Student: How does a nanobody grip a site where lysines and arginines mingle with acidic groups, hydrophobic patches and exposed loop backbone? The target is a DUF2200 domain-containing protein.

Target sequence: MNKATNHNERIRTMTFASVYPHYVAKIEKKGRTKAELHQVITWLTGYDEADILRHIRENSTFETFFAEATLNPNASLITGVICGYRVEEIEDPLTQQVRYLDKLVDELAKGRKMEKILRAS

Starting nanobody: QVQLVESGGGLVQAGGSLRLSCAASGFDVSEHDMAWFRRAPGKEREFVAAISSIYGLLFYTDSVKGRFTISRDHAKNTVSLQMNSLRPEDTAVYYCATDTDDLEDYYWGQGTRVTVSA

The predicted pose of the binder on its target:
Amino acid sequence: MNKATNHNERIRTMTFASVYPHYVAKIEKKGRTKAELHQVITWLTGYDEADILRHIRENSTFETFFAEATLNPNASLITGVICGYRVEEIEDPLTQQVRYLDKLVDELAKGRKMEKILRAS
Amino acid sequence: QVQLVESGGGLVQAGGSLRLSCAASGFDVSEHDMAWFRRAPGKEREFVAAISSIYGLLFYTDSVKGRFTISRDHAKNTVSLQMNSLRPEDTAVYYCATDTDDLEDYYWGQGTRVTVSA
Repeated sequence: MNKATNHNERIRTMTFASVYPHYVAKIEKKGRTKAELHQVITWLTGYDEADILRHIRENSTFETFFAEATLNPNASLITGVICGYRVEEIEDPLTQQVRYLDKLVDELAKGRKMEKILRAS
Repeated sequence: QVQLVESGGGLVQAGGSLRLSCAASGFDVSEHDMAWFRRAPGKEREFVAAISSIYGLLFYTDSVKGRFTISRDHAKNTVSLQMNSLRPEDTAVYYCATDTDDLEDYYWGQGTRVTVSA
């Protein structure tokens, strides 16, 4: 039902570094911290601080970013609306992974408690 | 209090254009995802277009890509949908939508009717 073909092609060429400052700006405007943002990224991807900084420095595409990640097995518990789609209904795996991250950042910006953001089984 | 008011709908012949507008109040359009959905008679509602709050990217359903353009005006706190090369199958009630602070669903406006005649 959600058709993301144009989005899929665009996402494959986007870089994490190009998006990262927007994530920081969005959550800091709402009183959250870069440390909390990194906590969310770490939960989703398994990346530590050095990994996050490396992908920024190397200007990794989202394709590379998620290909090297160890996606949290509870990522599939991420549901709801983001960017006009329901995350759980997205068919393209890379697009869904990027939208998982977008959804968690949006929840952080909207003041959701960290324990609710970081899904537990 | 969140309010979304759509305008600009009407009757137009196939091949024509319309520009829909969504006036938002109670929140900043730059801080929320903004989207247009539509519901044709006898059909399920469907996604049309969106603009991301995080990095401002534009998203379109395939059937409208190249014909419709979503935009926002931060100074007027509005979102618009420019619809060109309209077809009879674009006939629907068009709804402006924004994500909610509860993170589960959209607030929708009351809708504006678009009828495209053959």

Tutor: It has to make up for the water it strips from those polar groups. All structures and outcomes here are computed, not measured. Numbering runs sequentially along each chain, without an antibody scheme, and mutations are always in the binder.

Student: Tyr106 in CDR3 rests on target Val81 and Gly84, hydrogen-bonding to the latter's backbone. What does Tyr106Ala do?

Tutor: It is predicted to diminish binding. No reliable pose emerges, perhaps because alanine is too small to cover that target loop.

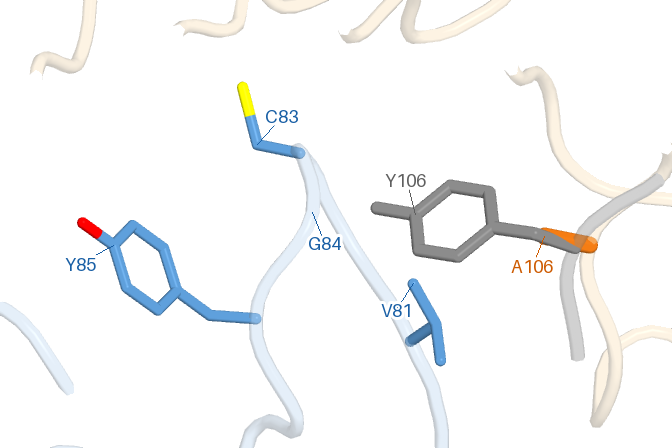
Tyr106Ala beside target Val81 and Gly84, with the old side chain gray, the new one orange and target residues blue. These views use one predicted model apiece and draw its polar contacts as dashes; the text counts only contacts that most of the models share.

Student: Glu31 in CDR1 forms salt bridges with target Lys29 and Lys30. What about Glu31Tyr?

Tutor: Computed binding goes down. The placement is uncertain, but a neutral ring presumably cannot replace the charge pairing.

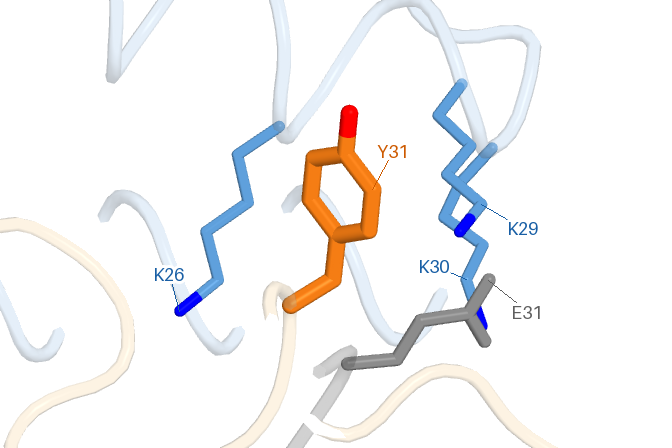
Glu31Tyr near target Lys26, Lys29 and Lys30.

Student: Leu57 in CDR2 only grazes target Arg10. And Leu57Gly?

Tutor: Predicted affinity is higher, so this becomes the working design. Glycine also just brushes Arg10, while binder Ala50 now meets target Cys83. Added flexibility may let CDR2 settle differently.

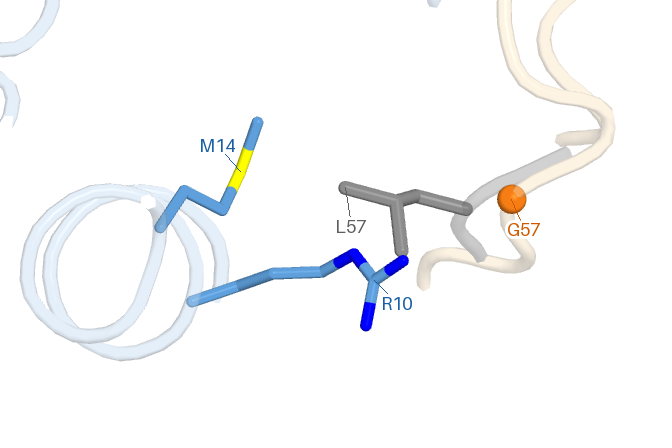
Leu57Gly with target Arg10 and Met14.

Student: Binder Glu104 hydrogen-bonds to target Thr79 and, through its backbone, to Arg86. How does Glu104His fare?

Tutor: Predicted affinity is about the same, and glutamate stays. Histidine keeps only the backbone bond, suggesting that the Thr79 bond adds little.

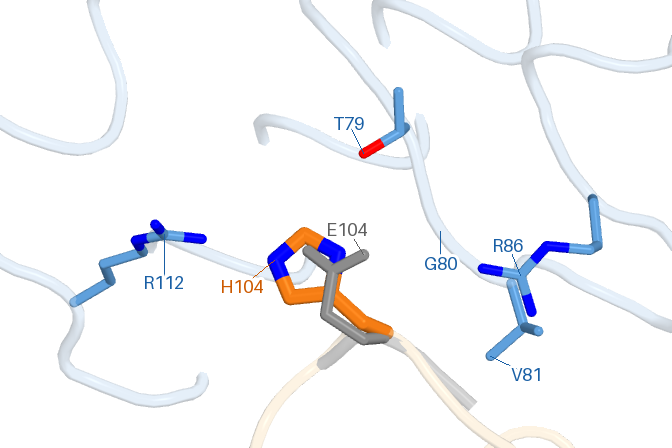
Glu104His with target Thr79 and Arg86.

Student: Binder Leu58 makes glancing contact with target Arg10. What happens with Leu58Pro?

Tutor: It is predicted to boost binding and is carried forward. The backbones of binder Gly57 and Pro58 now hydrogen-bond to Arg10. Binder Tyr55 also reaches target His22, and binder Asp62 meets target Thr5. Proline may hold the turn in a shape that suits the arginine.

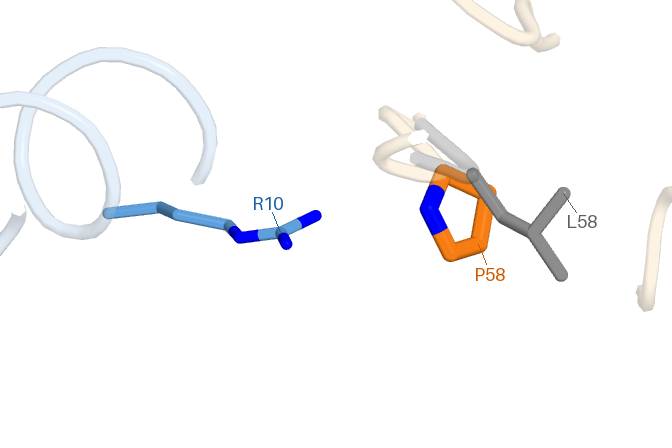
Leu58Pro beside target Arg10.

Student: Binder Ser53 hydrogen-bonds to target Lys26. What about Ser53Tyr?

Tutor: Computed binding goes down sharply. The candidate has no dependable pose; the ring probably crowds a spot that fits a small hydroxyl.

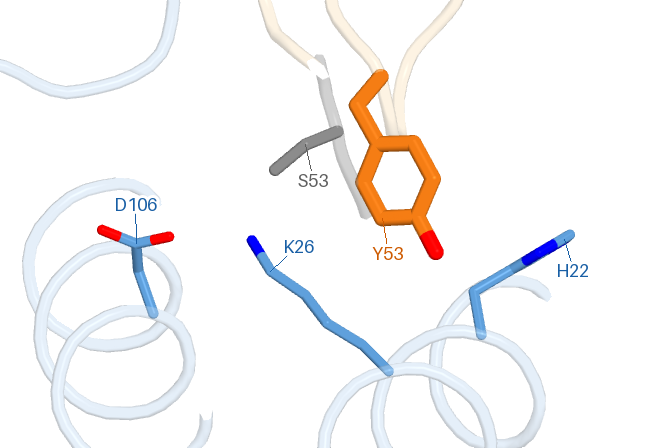
Ser53Tyr near target His22 and Lys26.

Student: Binder Leu103 lies against target Glu107, Lys110 and Arg112, with its backbone bonded to target Lys103. What does Leu103Asp do?

Tutor: Computed binding is essentially level, so leucine remains. Aspartate forms salt bridges with both lysines and a backbone bond with target Val81, but approaches target Asp106. Repulsion and lost packing may cancel the gains.

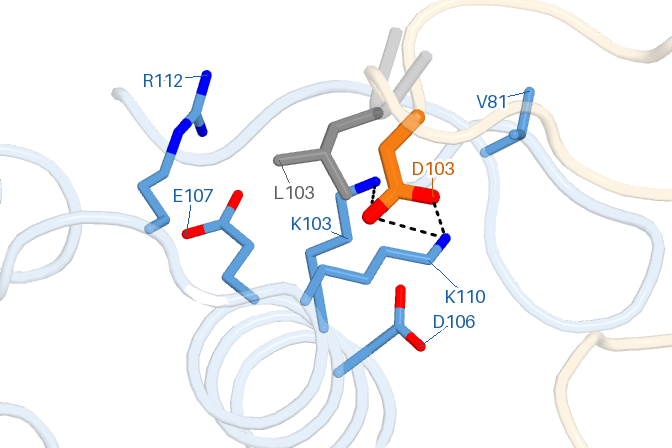
Leu103Asp among target Lys103, Asp106 and Lys110.

Student: Binder Asp99 pairs with target Lys110 while sitting near target Asp106. And Asp99Glu?

Tutor: Computed binding goes up, and Glu99 joins the working design. Yet the salt bridge disappears, the like charge stays close, and binder Leu103 loses its bond to target Lys103. Binder Phe59 gains contact with target Met14, but the contacts do not readily explain the improvement.

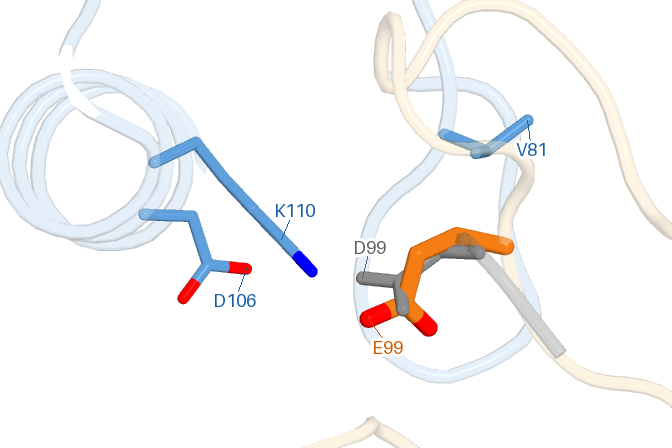
Asp99Glu with target Val81, Asp106 and Lys110.

Student: Binder Leu103 now bonds backbone to backbone with target Val81 and leans on target Lys103, Asp106, Glu107 and Lys110. How does Leu103Val compare?

Tutor: Predicted affinity is much lower. Valine keeps the Val81 bond but leaves Asp106 and Glu107, and binder Pro58 loses its bond to target Arg10. Branching next to the backbone may strain the loop.

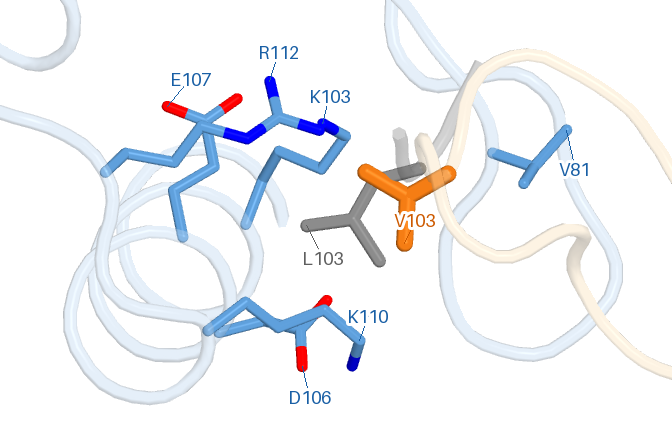
Leu103Val with target Val81, Lys103 and Lys110.

Student: And Leu103Lys, replacing that same leucine?

Tutor: It is predicted to diminish binding greatly. Lysine finds no lasting contact, and binder Pro58 again loses its bond. The target's nearby lysines probably repel the added positive charge.

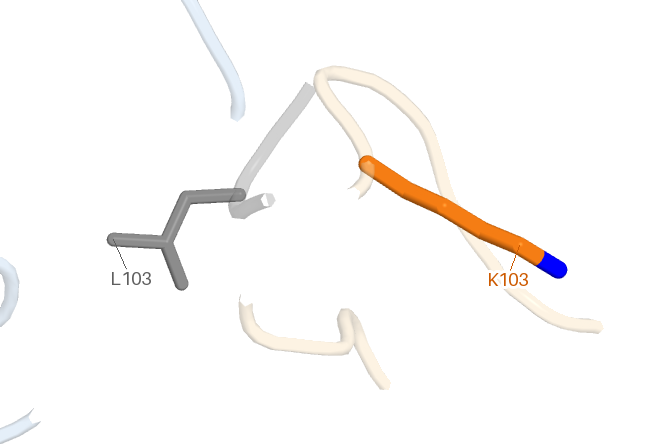
Leu103Lys, with the old binder laid onto the new pose and no target residue close enough to draw.

Student: Binder Asp33 bonds to the backbone of target Cys83, which binder Ile51 skims. Binder Phe59 covers a patch including target His7, Arg10 and Met14, and binder Tyr106 holds the loop around target Gly84. What about Asp33Trp/Ile51Phe/Phe59Gln/Tyr106Met?

Tutor: Predicted affinity is far lower. In the binder, Trp33 and Met106 touch the loop without the old hydrogen bonds, Phe51 has no stable partner, and Gln59 gives up most of the packing. Any of these could contribute.

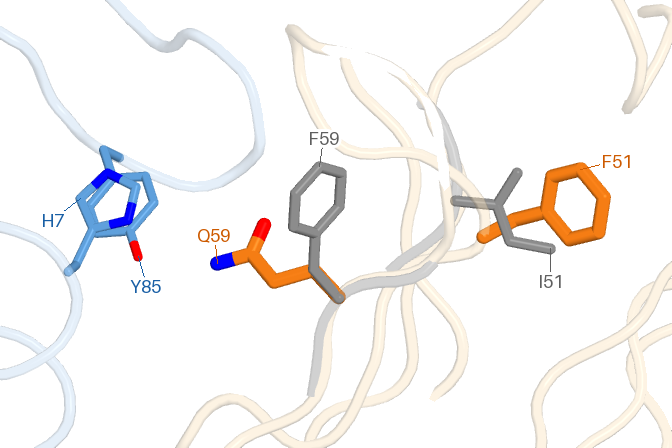
Phe59Gln and Ile51Phe with target His7 and Tyr85, the old binder laid onto the new pose.

Student: What does Glu31Asp do, at the position facing target Lys29 and Lys30?

Tutor: Predicted affinity hardly moves, and glutamate stays. Both salt bridges and a backbone bond to target Lys26 persist, so charge seems to matter more than length.

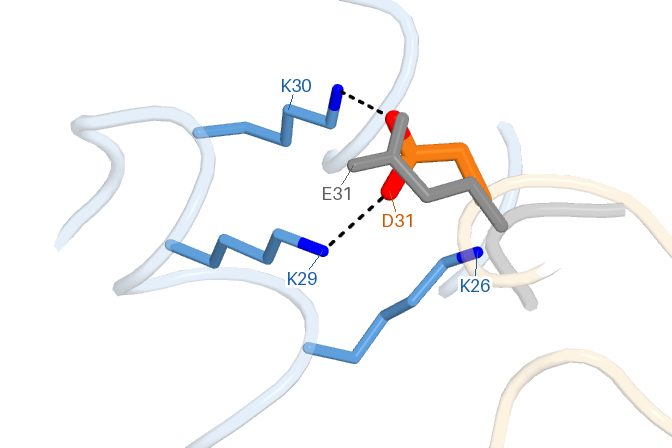
Glu31Asp beside target Lys26, Lys29 and Lys30.

Student: Binder Ser30 has no consistent target contact. And Ser30Asp?

Tutor: Computed binding is about unchanged, so it is not adopted. Aspartate finds no steady partner either.

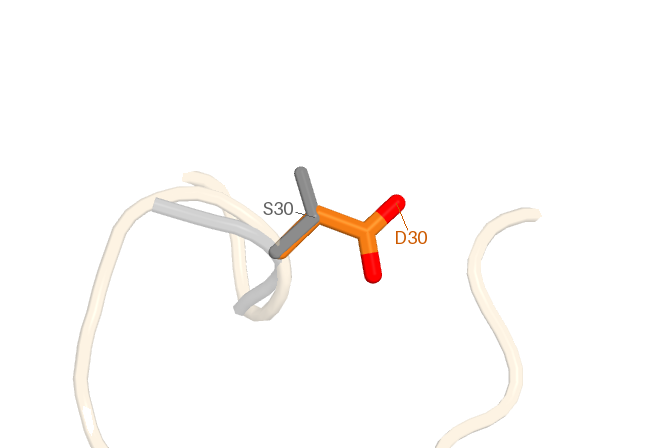
Ser30Asp, with no target residue close enough to draw.

Student: Binder Asp33 bonds to target Cys83 but lies near target Asp106. How does Asp33Val fare?

Tutor: Computed binding goes down steeply. No trustworthy pose results. Valine's side chain cannot make that hydrogen bond, which may outweigh any relief from repulsion.

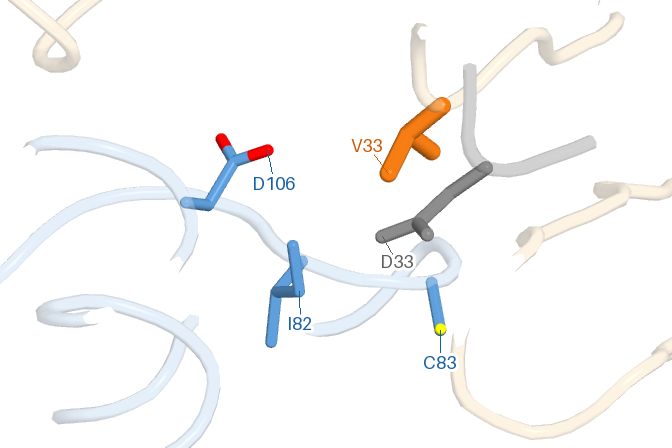
Asp33Val near target Ile82, Cys83 and Asp106.

Student: In CDR2, Ser52 brushes target Cys83 and Ser53 bonds to target Lys26. Binder Ile54 and Tyr55 nestle against the helices, the tyrosine bonding to target Arg99 and Asp102. What about Ser52Leu/Ser53Arg/Ile54Asn/Tyr55Lys?

Tutor: Predicted affinity is much lower. The candidate cannot be placed with confidence. Lost hydrophobic packing and positive charges near a basic surface are plausible causes, though no single mutation can be blamed.

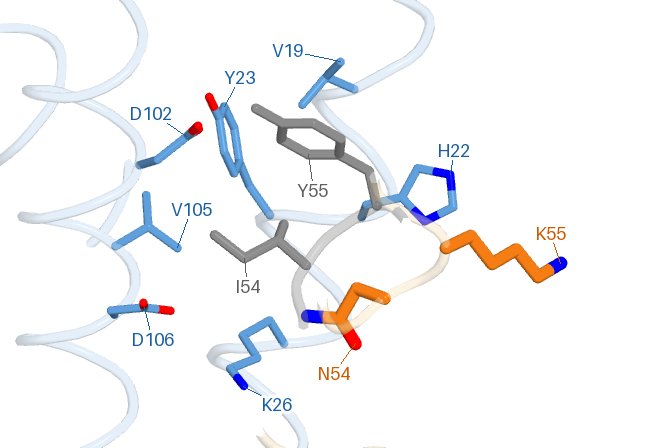
Tyr55Lys and Ile54Asn near target Val19, Tyr23 and Asp102, the variant laid onto the earlier design's pose.

Student: And Glu31Lys, where glutamate pairs with target Lys29 and Lys30?

Tutor: It is predicted to diminish binding severely. There is no convincing pose, but repulsion would fit the series: acids do best, neutral tyrosine worse, and lysine far worse.

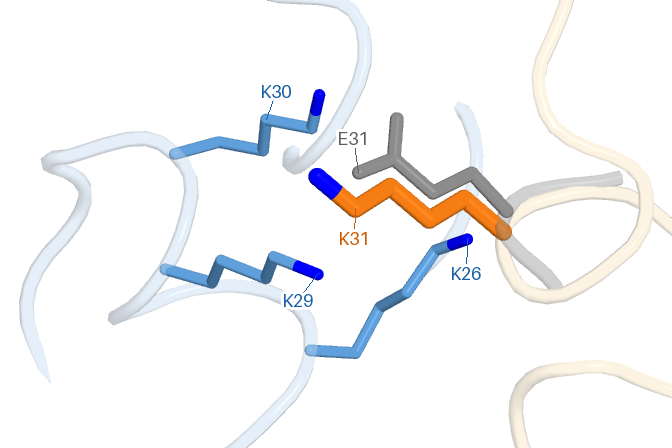
Glu31Lys near target Lys29 and Lys30, the variant laid onto the earlier design's pose.

Student: Binder Ile54 sits among target His22, Tyr23, Lys26, Asp102 and Val105. What does Ile54Trp do?

Tutor: Computed binding goes down a long way. Tryptophan reaches target Ile82, Cys83 and Asp106, but binder Tyr55 loses its bond to target Arg99, and binder Glu31 its bond to target Lys26. The large ring probably displaces its neighbors.

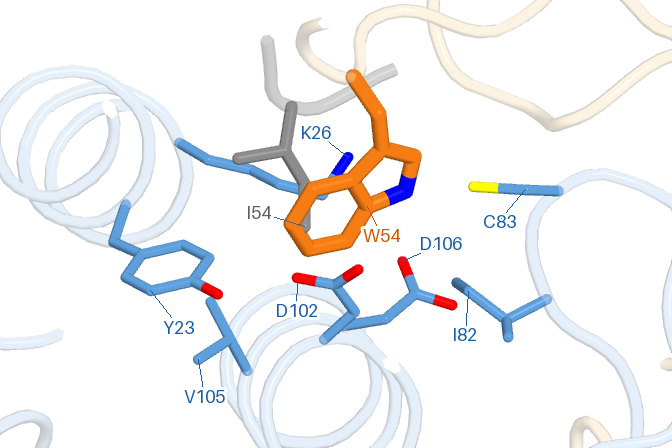
Ile54Trp among target Tyr23, Lys26, Ile82 and Val105.

Student: Binder Ser30 is unengaged, Glu31 pairs with the target lysines, and binder Leu103 and Tyr106 both contact target Val81. How does Ser30Asp/Glu31Asp/Leu103Gly/Tyr106Phe fare?

Tutor: Predicted affinity is higher, and all four mutations are kept. Binder Asp30 lightly touches target Lys26 and Lys29, while Asp31 retains the salt bridges. Binder Gly103 makes backbone bonds with target Val81 and Lys103. Binder Phe106 loses tyrosine's hydrogen bonds but lies against target Val81, Gly84 and Arg86, and binder Glu99 pairs with target Lys110. Each CDR1 mutation is neutral alone, hinting at a better CDR3 fit, but the credit belongs to the combination.

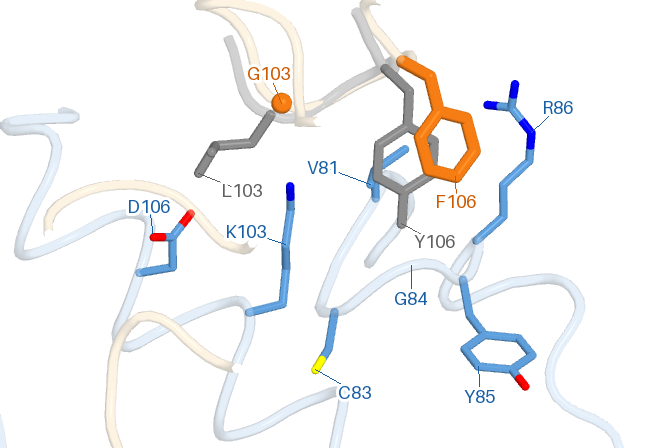
Leu103Gly and Tyr106Phe with target Val81, Gly84, Arg86 and Lys103.

Student: Which design is best overall?

Tutor: The one carrying Ser30Asp/Glu31Asp/Leu57Gly/Leu58Pro/Asp99Glu/Leu103Gly/Tyr106Phe. Its predicted affinity is far higher than the starting nanobody's, and its interface is confidently modelled.

Final sequence: QVQLVESGGGLVQAGGSLRLSCAASGFDVDDHDMAWFRRAPGKEREFVAAISSIYGGPFYTDSVKGRFTISRDHAKNTVSLQMNSLRPEDTAVYYCATETDDGEDFYWGQGTRVTVSA

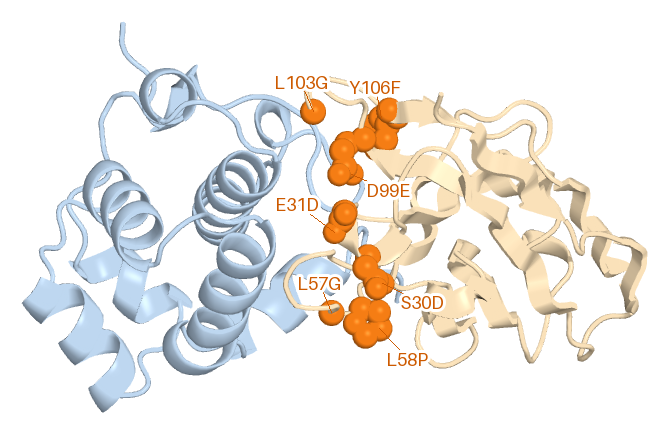
The final complex, target pale blue and binder pale orange, with side chains that differ from the start as orange spheres.

Student: So what does this target want from a binder?

Tutor: Along the helices, the predictions favor an acid at binder position 31 for target Lys29 and Lys30, a small polar Ser53, and packing by binder Ile54, Tyr55 and Phe59, although the two aromatics are only changed in groups. Binder Gly57 and Pro58 offer backbone to target Arg10.

Around the target's loop, they favor binder Asp33, Glu99 and an aromatic ring at 106. Binder position 103 accepts leucine, aspartate or, in combination, glycine. They disfavor lysine at 31 or 103, valine at 33 or 103, bulky rings at 53 or 54, and trimming 106 to alanine.